# Shaping a minibinder against NasT

On the response regulator NasT from Cyclonatronum, a 74-residue helical minibinder covers a largely hydrophobic helix face and a neighboring loop, with charged side chains around the rim.

Target sequence: MKKILVVEDEVMLQIVISKMVEKAGFIPVGRVKSAKAATEAVHTHRPDLILMDVQLIGESNGIAAAREIRTFSKAPIIFLTGFHDALKEADLDGLQPCTLLTKPFDYQELSGKIQQAFERAEQL

Starting binder: SPELVRRLLRPFSPRDIRELFREIRDYAEENSPLATIDREFRRLLRALEDNPELREELKEVYREVREELRREAQ

Modelled complex:
Amino acid sequence: MKKILVVEDEVMLQIVISKMVEKAGFIPVGRVKSAKAATEAVHTHRPDLILMDVQLIGESNGIAAAREIRTFSKAPIIFLTGFHDALKEADLDGLQPCTLLTKPFDYQELSGKIQQAFERAEQL
Amino acid sequence: SPELVRRLLRPFSPRDIRELFREIRDYAEENSPLATIDREFRRLLRALEDNPELREELKEVYREVREELRREAQ
């Protein structure tokens, strides 16, 4: 059964997204709120996919966390991005497999992105 | 973003709303659990403005949690 790490610093959104992961048929693991905690949780839980909010509280953001995670994990990453996140294609260099999901999104969009990420990983 | 929450809550049942709100209580209890609960209640109520069934369920669980927190503070 596939495990998904949810990295989000807003409590309500963290819980809602985790419930969406459960409803999609997956196991949410390590409800973490920071880039450092995300890296540690990937080591500990070895998730099959990572939902990473680009905007996190602290000294680093979700992109920096992803760069560190890529030194030891190939789990697909879906970056949850806001309207004002100035994220460019070059910022994703070296982070594949990854994709973006722009806020606001709904359950169908989130579930679809997760399924696509797992399908793509299975084809490799 | 109120629009994000509204969209994500669409497939929720009354049971899902109860579970969501009780989890918010559990994760929010460290500093100001009552203020957190009141703030999140208002946000959720607004996100559910077009879903009367879920709004009523939310109001019910909010009353329960608020009373439980009041008793725990004694």

Every structure and every effect on binding here is computed, not measured. Each candidate applies swaps to the binder that is best so far, called the baseline, and they carry forward only if they improve on it.

## 1. p.Leu4Asn + p.Pro11Gly

Binder Leu4 rests on target Leu13, Lys103, Pro104 and Phe105, and binder Pro11 on target Met20 and Lys23. What follows from p.Leu4Asn + p.Pro11Gly?

The pair is computed to be unfavorable. Asn4 hydrogen-bonds to the target's Phe105 backbone but packs less widely, and Gly11 holds no steady contact. The bond probably cannot repay the lost packing.

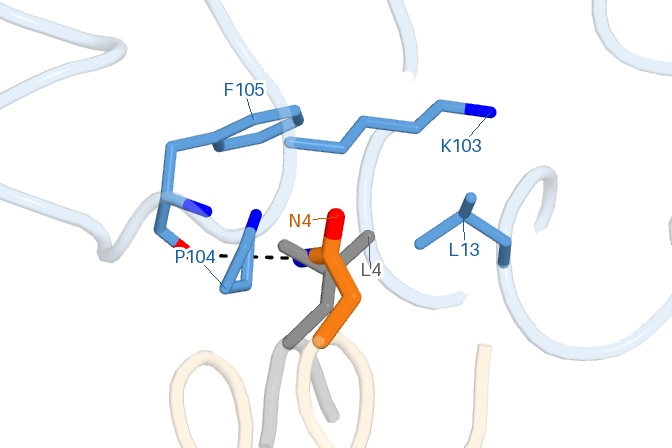
The p.Leu4Asn swap, old side chain gray and new orange, with target Leu13, Lys103, Pro104 and Phe105 in blue. Each close-up shows one of several predicted models, with close polar atoms joined by dashes; the discussion ignores those that don't recur across predictions.

## 2. p.Glu19Asp + p.Leu44Phe

Binder Glu19 forms a salt bridge with target Lys19, while binder Leu44 touches target Met12. How does p.Glu19Asp + p.Leu44Phe fare?

It is predicted to be strongly deleterious. Phe44 adds target Val16, but the shorter Asp19 loses the bridge. Either that loss or crowding by the ring could be responsible.

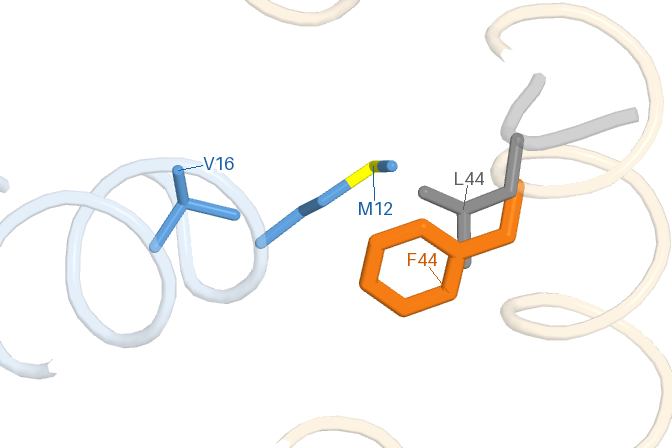
The p.Leu44Phe swap beside target Met12 and Val16.

## 3. p.Arg7Glu + p.Glu19Asn + p.Leu20Met + p.Tyr27Phe

The binder's Arg7 and Tyr27 hydrogen-bond to the target's Pro104 backbone and Arg31, respectively, and its Leu20 covers target Ile15 and Val16. What if all three change along with the bridging Glu19?

The result is computed to be highly unfavorable. Both hydrogen bonds and the bridge disappear, and Met20 keeps only target Ile15. No single swap can be blamed.

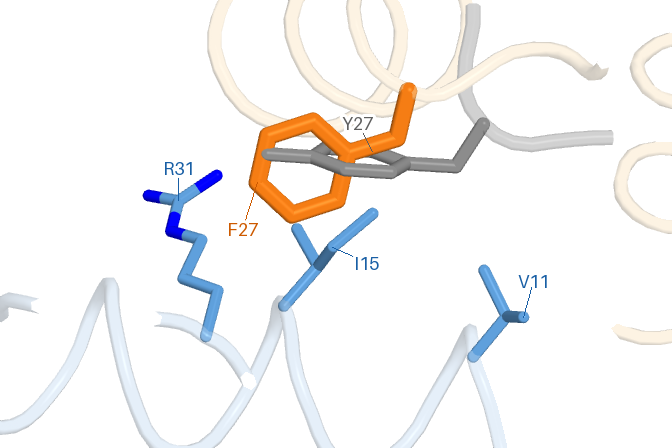
The p.Tyr27Phe swap with target Val11, Ile15 and Arg31.

## 4. p.Leu4Ile + p.Glu19Met

Can isoleucine replace binder Leu4 against the target loop, while methionine replaces the acid facing target Lys19?

This candidate is predicted to be deleterious. Ile4 loses target Leu13 and Phe105, perhaps because it branches closer to the backbone, and uncharged Met19 cannot form a salt bridge.

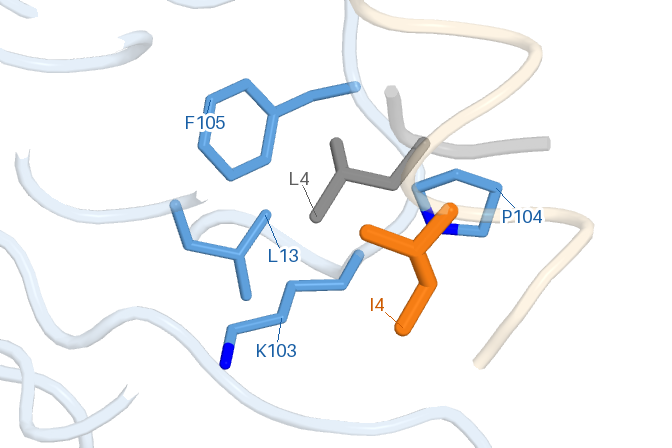
The p.Leu4Ile swap near target Leu13 and Lys103 to Phe105.

## 5. p.Leu4Glu + p.Pro11Gly

Binder Leu4 touches target Lys103, so might an acid suit that spot, with glycine replacing the proline over target Met20?

Together they are computed to be unfavorable. Glu4 meets target Lys103 without a salt bridge and loses target Leu13 and Phe105, while Gly11 disengages. New bridges from binder Arg7 and Arg10 apparently fail to compensate.

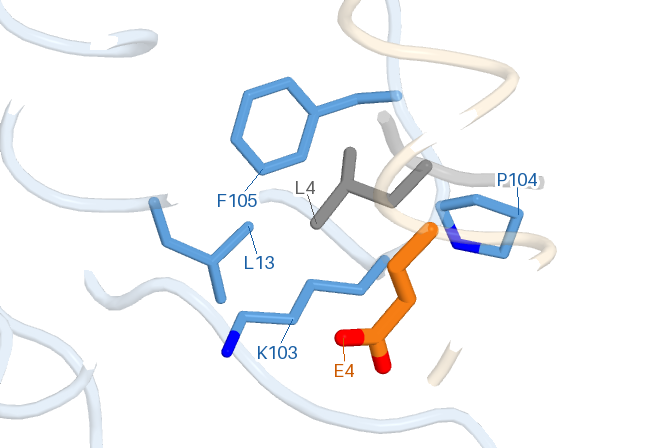
The p.Leu4Glu swap near target Leu13 and Lys103 to Phe105.

## 6. p.Leu4Trp + p.Leu20Trp

Binder Leu4 lies against the target loop, and binder Leu20 against target Ile15 and Val16. What do two tryptophans bring?

They are predicted to be severely deleterious, and the binder cannot be placed reliably. The rings may simply be too large.

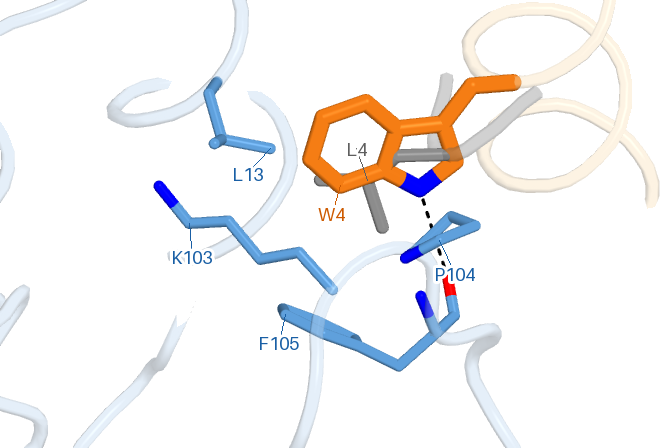
The p.Leu4Trp swap with target Leu13 and Lys103 to Phe105.

## 7. p.Leu8His + p.Glu40Asp

Binder Leu8 nestles against target Val16, Phe105 and Asp106, whereas binder Glu40 only grazes target Met12. What comes of p.Leu8His + p.Glu40Asp?

The combination is computed to be very unfavorable, leaving the binding arrangement uncertain. A polar histidine in oily surroundings is a plausible cause.

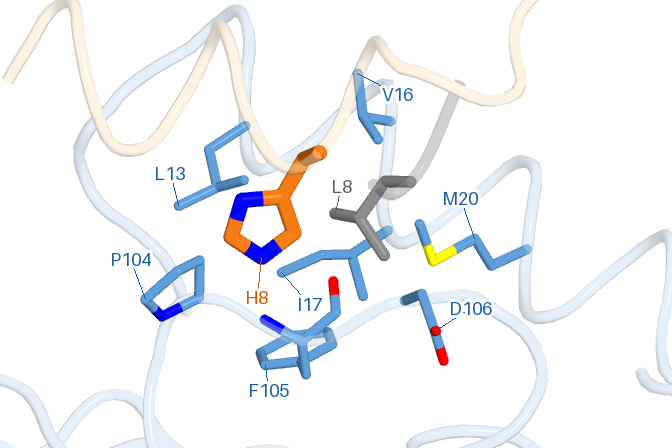
The p.Leu8His swap among target Val16, Met20, Phe105 and Asp106.

## 8. p.Arg7Leu + p.Leu8Tyr

Binder Arg7 runs along target Pro104 to Asp106, beside binder Leu8 on target Val16. How do leucine and tyrosine serve here?

The change is predicted to be deleterious. Leu7 retains only target Pro104, and Tyr8 lies on target Val16 and Met20, which suggests a loosened hold on the loop.

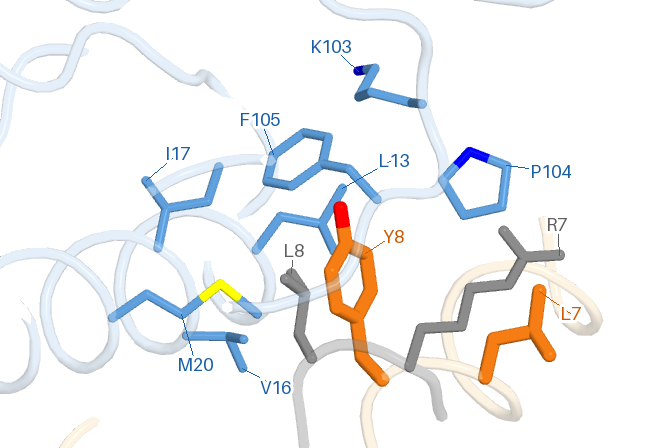
The p.Arg7Leu + p.Leu8Tyr swaps with target Val16, Met20, Pro104 and Phe105.

## 9. p.Pro2Val + p.Leu8Ala

Binder Pro2 has no lasting target contact. What if it becomes valine while binder Leu8, between target Val16 and Phe105, shrinks to alanine?

This is computed to be unfavorable. Ala8 touches only target Met20, probably leaving the leucine's space underfilled.

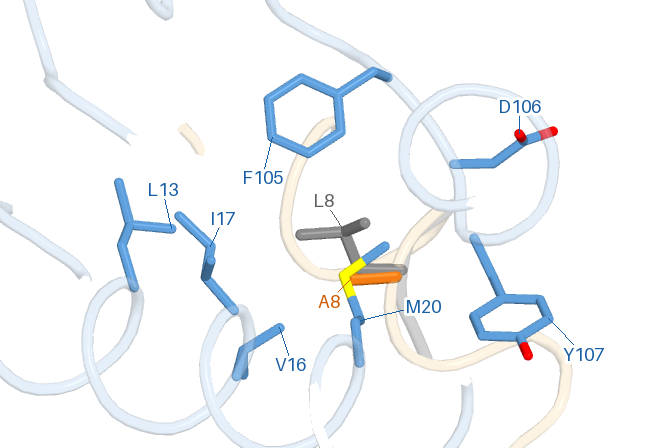
The p.Leu8Ala swap with target Val16, Met20 and Phe105.

## 10. p.Leu4Met + p.Leu20Tyr

Does the target loop accept methionine for binder Leu4, with tyrosine replacing binder Leu20 over target Ile15 and Val16?

The two are predicted to be deleterious. Met4 keeps the leucine's partners and Tyr20 hydrogen-bonds to the target's Met12 backbone, but binder Tyr27 leaves target Arg31. The extra bulk may shift the binder's second helix.

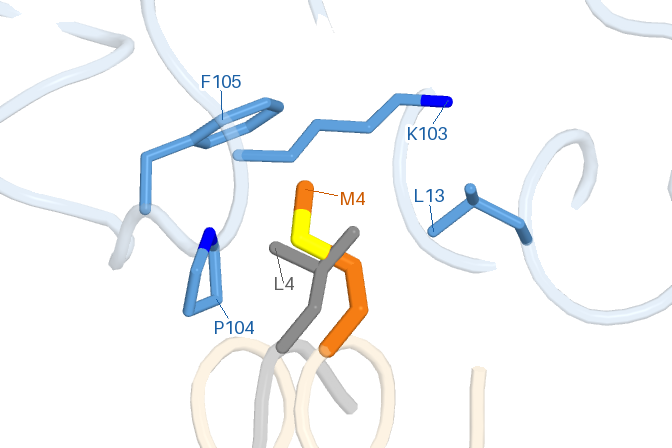
The p.Leu4Met swap beside target Leu13 and Lys103 to Phe105.

## 11. p.Glu3Phe + p.Leu4Ile + p.Glu19Leu + p.Glu23Leu

Binder Glu3 and Leu4 touch target Pro104. Binder Glu19 and Glu23 pair with target Lys19, and Glu23 also with target Arg31. What happens when all four positions are hydrophobic?

The set is computed to be strongly unfavorable, with no dependable placement. Removing both partners of the target lysine likely contributes.

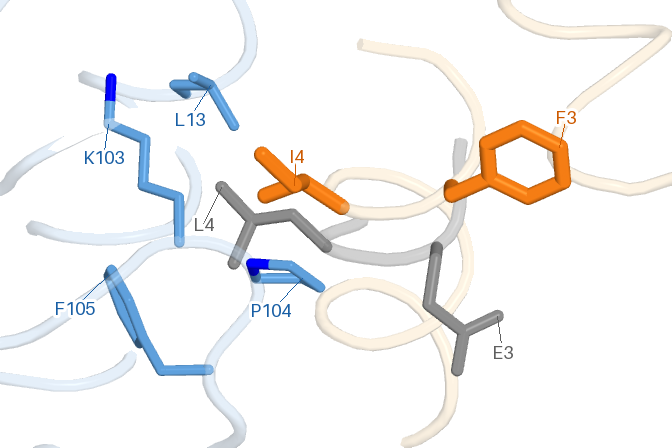
The p.Glu3Phe + p.Leu4Ile swaps near target Leu13 and Lys103 to Phe105.

## 12. p.Leu8Ala + p.Glu23Asp

What about shortening both binder Leu8, on target Val16 and Phe105, and binder Glu23, between target Lys19 and Arg31?

Doing so is predicted to be deleterious. Asp23 keeps both bridges, so the likelier cost lies at Ala8, which reaches only target Met20.

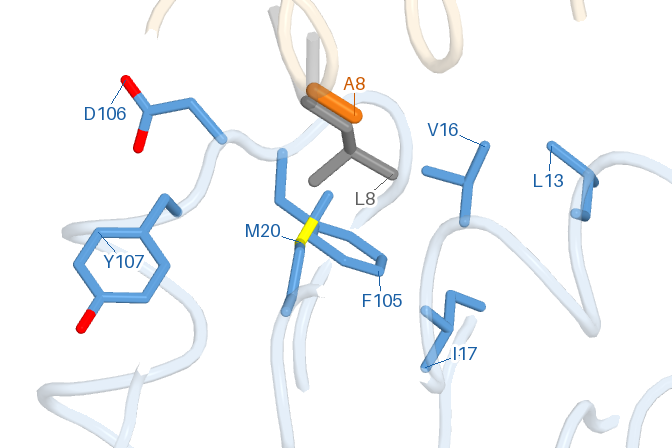
The p.Leu8Ala swap among target Val16, Met20 and Phe105.

## 13. p.Glu3Tyr + p.Leu8Val

Binder Glu3 leans on target Pro104, and binder Leu8 on target Val16 and Phe105. Where does p.Glu3Tyr + p.Leu8Val lead?

It is computed to be highly unfavorable, and no trustworthy complex emerges. Valine's modest helix propensity may matter, but there are no contacts to judge by.

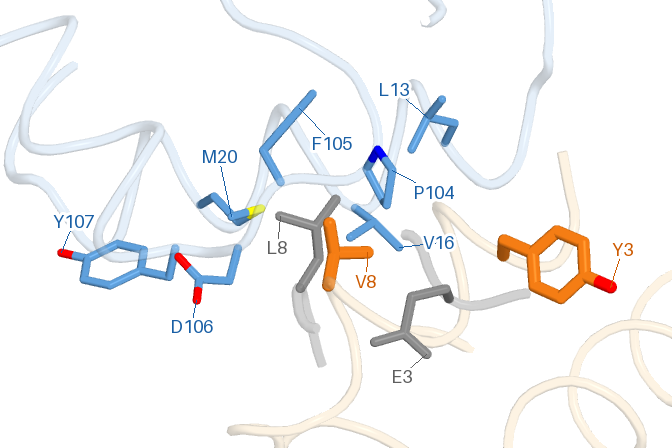
The p.Glu3Tyr + p.Leu8Val swaps with target Val16, Pro104 and Phe105.

## 14. p.Leu4Asn + p.Leu8Ala + p.Leu20Val + p.Arg43Gln

These three binder leucines cover the target's hydrophobic patch, and binder Arg43 pairs with target Glu10. What does replacing all four do?

The candidate is predicted to be deleterious. Ala8 gains a backbone hydrogen bond with target Phe105, but Asn4 loses target Pro104 and Phe105, and Val20 and Gln43 scarcely reach the target. Lost packing probably dominates.

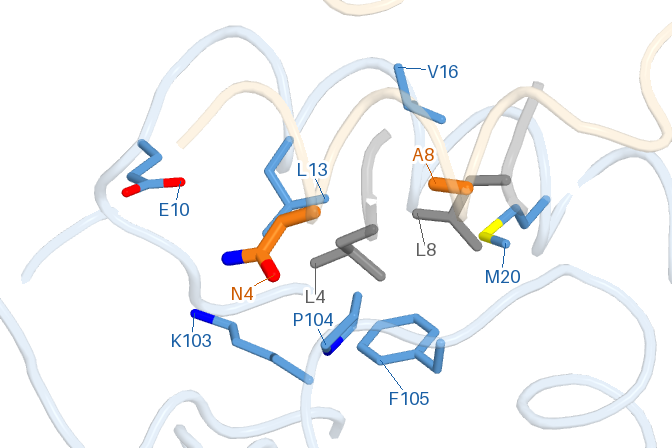
The p.Leu4Asn + p.Leu8Ala swaps with target Leu13, Val16, Lys103 and Phe105.

## 15. p.Leu4Gly + p.Glu19Arg

Suppose binder Leu4, on the target loop, becomes glycine, and binder Glu19, opposite target Lys19, becomes arginine. What then?

The effect is computed to be very unfavorable. Gly4 merely brushes the loop, and Arg19 brings a positive charge close to the lysine. Both plausibly hurt.

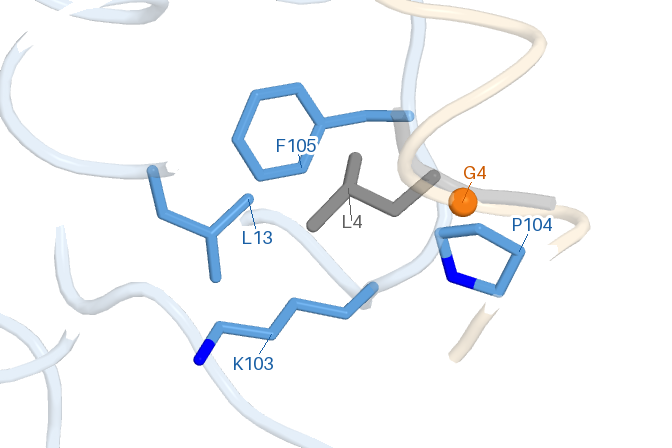
The p.Leu4Gly swap near target Leu13 and Lys103 to Phe105.

## 16. p.Pro11Gly + p.Glu23Asp + p.Ile24Val + p.Glu40Leu

In the binder, Pro11 touches target Met20 and Lys23, Glu23 bridges target Lys19 and Arg31, Ile24 covers target Met12 and Ile15, and Glu40 skims target Met12. How do these swaps add up?

They are predicted to be beneficial, and all four enter the baseline. Leu40 settles on target Val11 and Met12. Meanwhile binder Gly11 disengages, Val24 keeps only target Ile15, and Asp23 bridges only target Lys19 while nearing the like-charged target Glu22. The hydrophobic gain at position 40 is the likeliest explanation, though it is not isolated.

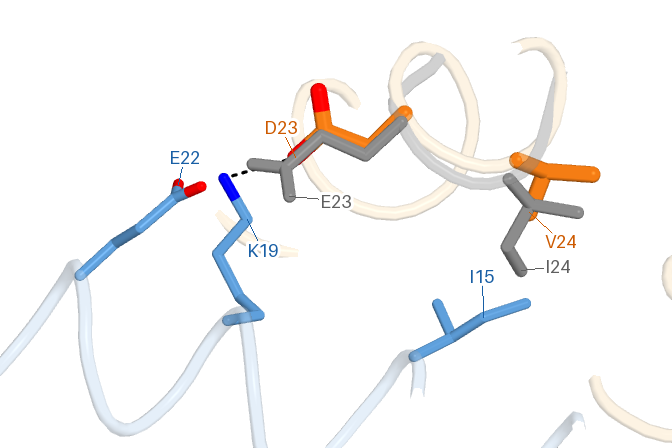
The p.Glu23Asp + p.Ile24Val swaps with target Ile15, Lys19 and Glu22, the old binder overlaid on the new pose.

## 17. p.Val5Leu + p.Leu8Ala

Binder Val5 touches target Met12, and binder Leu8 now meets target Val16, Met20 and Phe105. What if one grows as the other shrinks?

This trade is computed to be favorable and carries forward. Leu5 spans target Met12 and Leu13, while Ala8 makes a backbone-to-backbone hydrogen bond with target Phe105. Alanine may let the helix approach more closely, paying off only when other residues supply enough packing, which would fit its earlier setbacks.

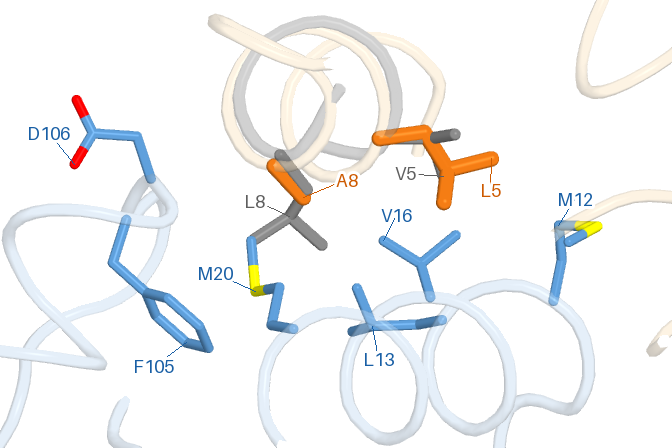
The p.Val5Leu + p.Leu8Ala swaps with target Met12, Leu13 and Phe105.

## 18. p.Ser13Thr + p.Arg43Gln

Binder Ser13 sits in a loop without steady target contact, and binder Arg43 bridges target Glu10. How does p.Ser13Thr + p.Arg43Gln compare?

The pair is predicted to be beneficial and joins the baseline. Thr13 stays unengaged, Gln43 gives up the bridge, and binder Leu40 regains target Val11, lost in the previous step. These contacts do not clearly explain the gain.

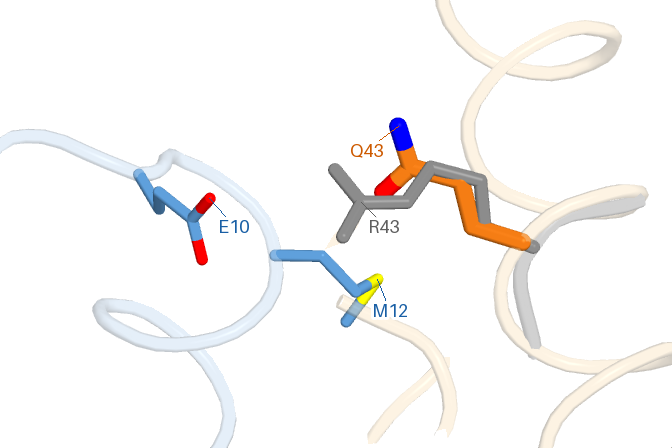
The p.Arg43Gln swap beside target Glu10 and Met12.

## 19. p.Glu3Asn + p.Arg7Gly + p.Tyr27Gly + p.Leu40Phe

In the binder, Glu3 now grazes target Pro104, Arg7 bridges target Asp106 and Glu109, Tyr27 covers target Val11 and Ile15, and Leu40 covers target Val11 and Met12. What results from swapping them together?

The outcome is computed to be strongly unfavorable, so the baseline stands. Phe40 adds target Ile15 and Asn3 remains marginal, but the glycines forfeit bridges and packing and may also destabilize their helices.

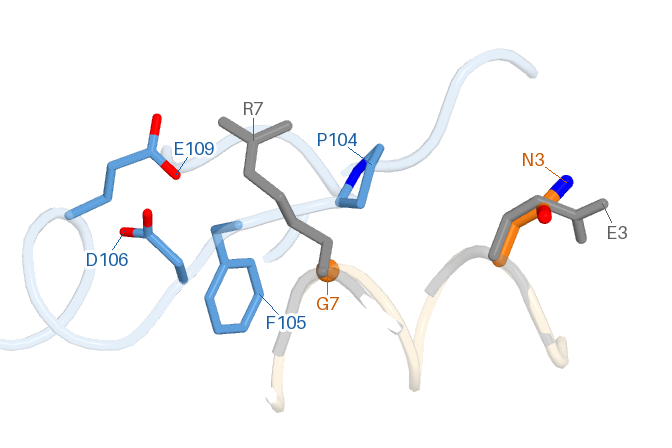
The p.Glu3Asn + p.Arg7Gly swaps with target Pro104, Phe105, Asp106 and Glu109.

## What NasT asks of a binder

Candidate 18 is the best overall, and its accumulated swaps are predicted to be strongly beneficial relative to the start: p.Val5Leu + p.Leu8Ala + p.Pro11Gly + p.Ser13Thr + p.Glu23Asp + p.Ile24Val + p.Glu40Leu + p.Arg43Gln.

Final binder: SPELLRRALRGFTPRDIRELFRDVRDYAEENSPLATIDRLFRQLLRALEDNPELREELKEVYREVREELRREAQ

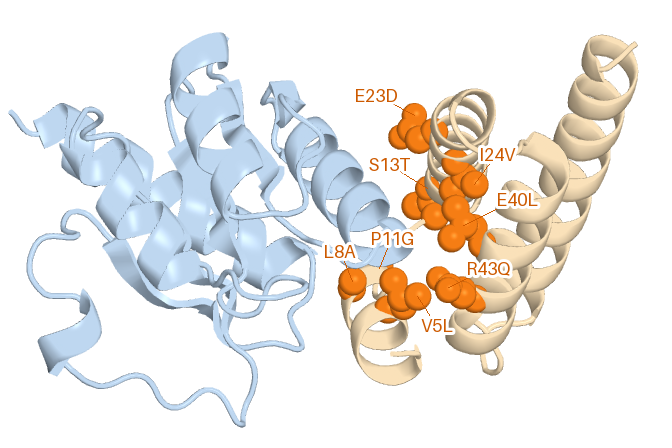
The final complex, target pale blue and binder pale orange, with side chains changed from the start as orange spheres.

The predictions favor medium-sized aliphatic side chains over the target's hydrophobic helix, from Val11 to Val16, supplied by binder Leu5, Leu9, Leu20, Val24, Leu40 and Leu44 and flanked by binder Phe12 and Tyr27. Along the target loop they favor binder Leu4 for packing and Arg7 for reaching target Asp106 and Glu109. Alanine at binder position 8 is favored only in a setting that includes Leu5.

At the rim, the preferred design sets binder Glu19 and Asp23 against target Lys19, binder Asp16 against target Lys23, and binder Arg10 against target Asp106, while the bridge to target Glu10 appears dispensable. Because swaps always come in groups, these assignments remain inferences. With that caution, the predictions argue against replacing binder Leu4 or Arg7, placing rings at binder positions 8 or 20, and shortening, neutralizing or reversing the binder's acid at position 19.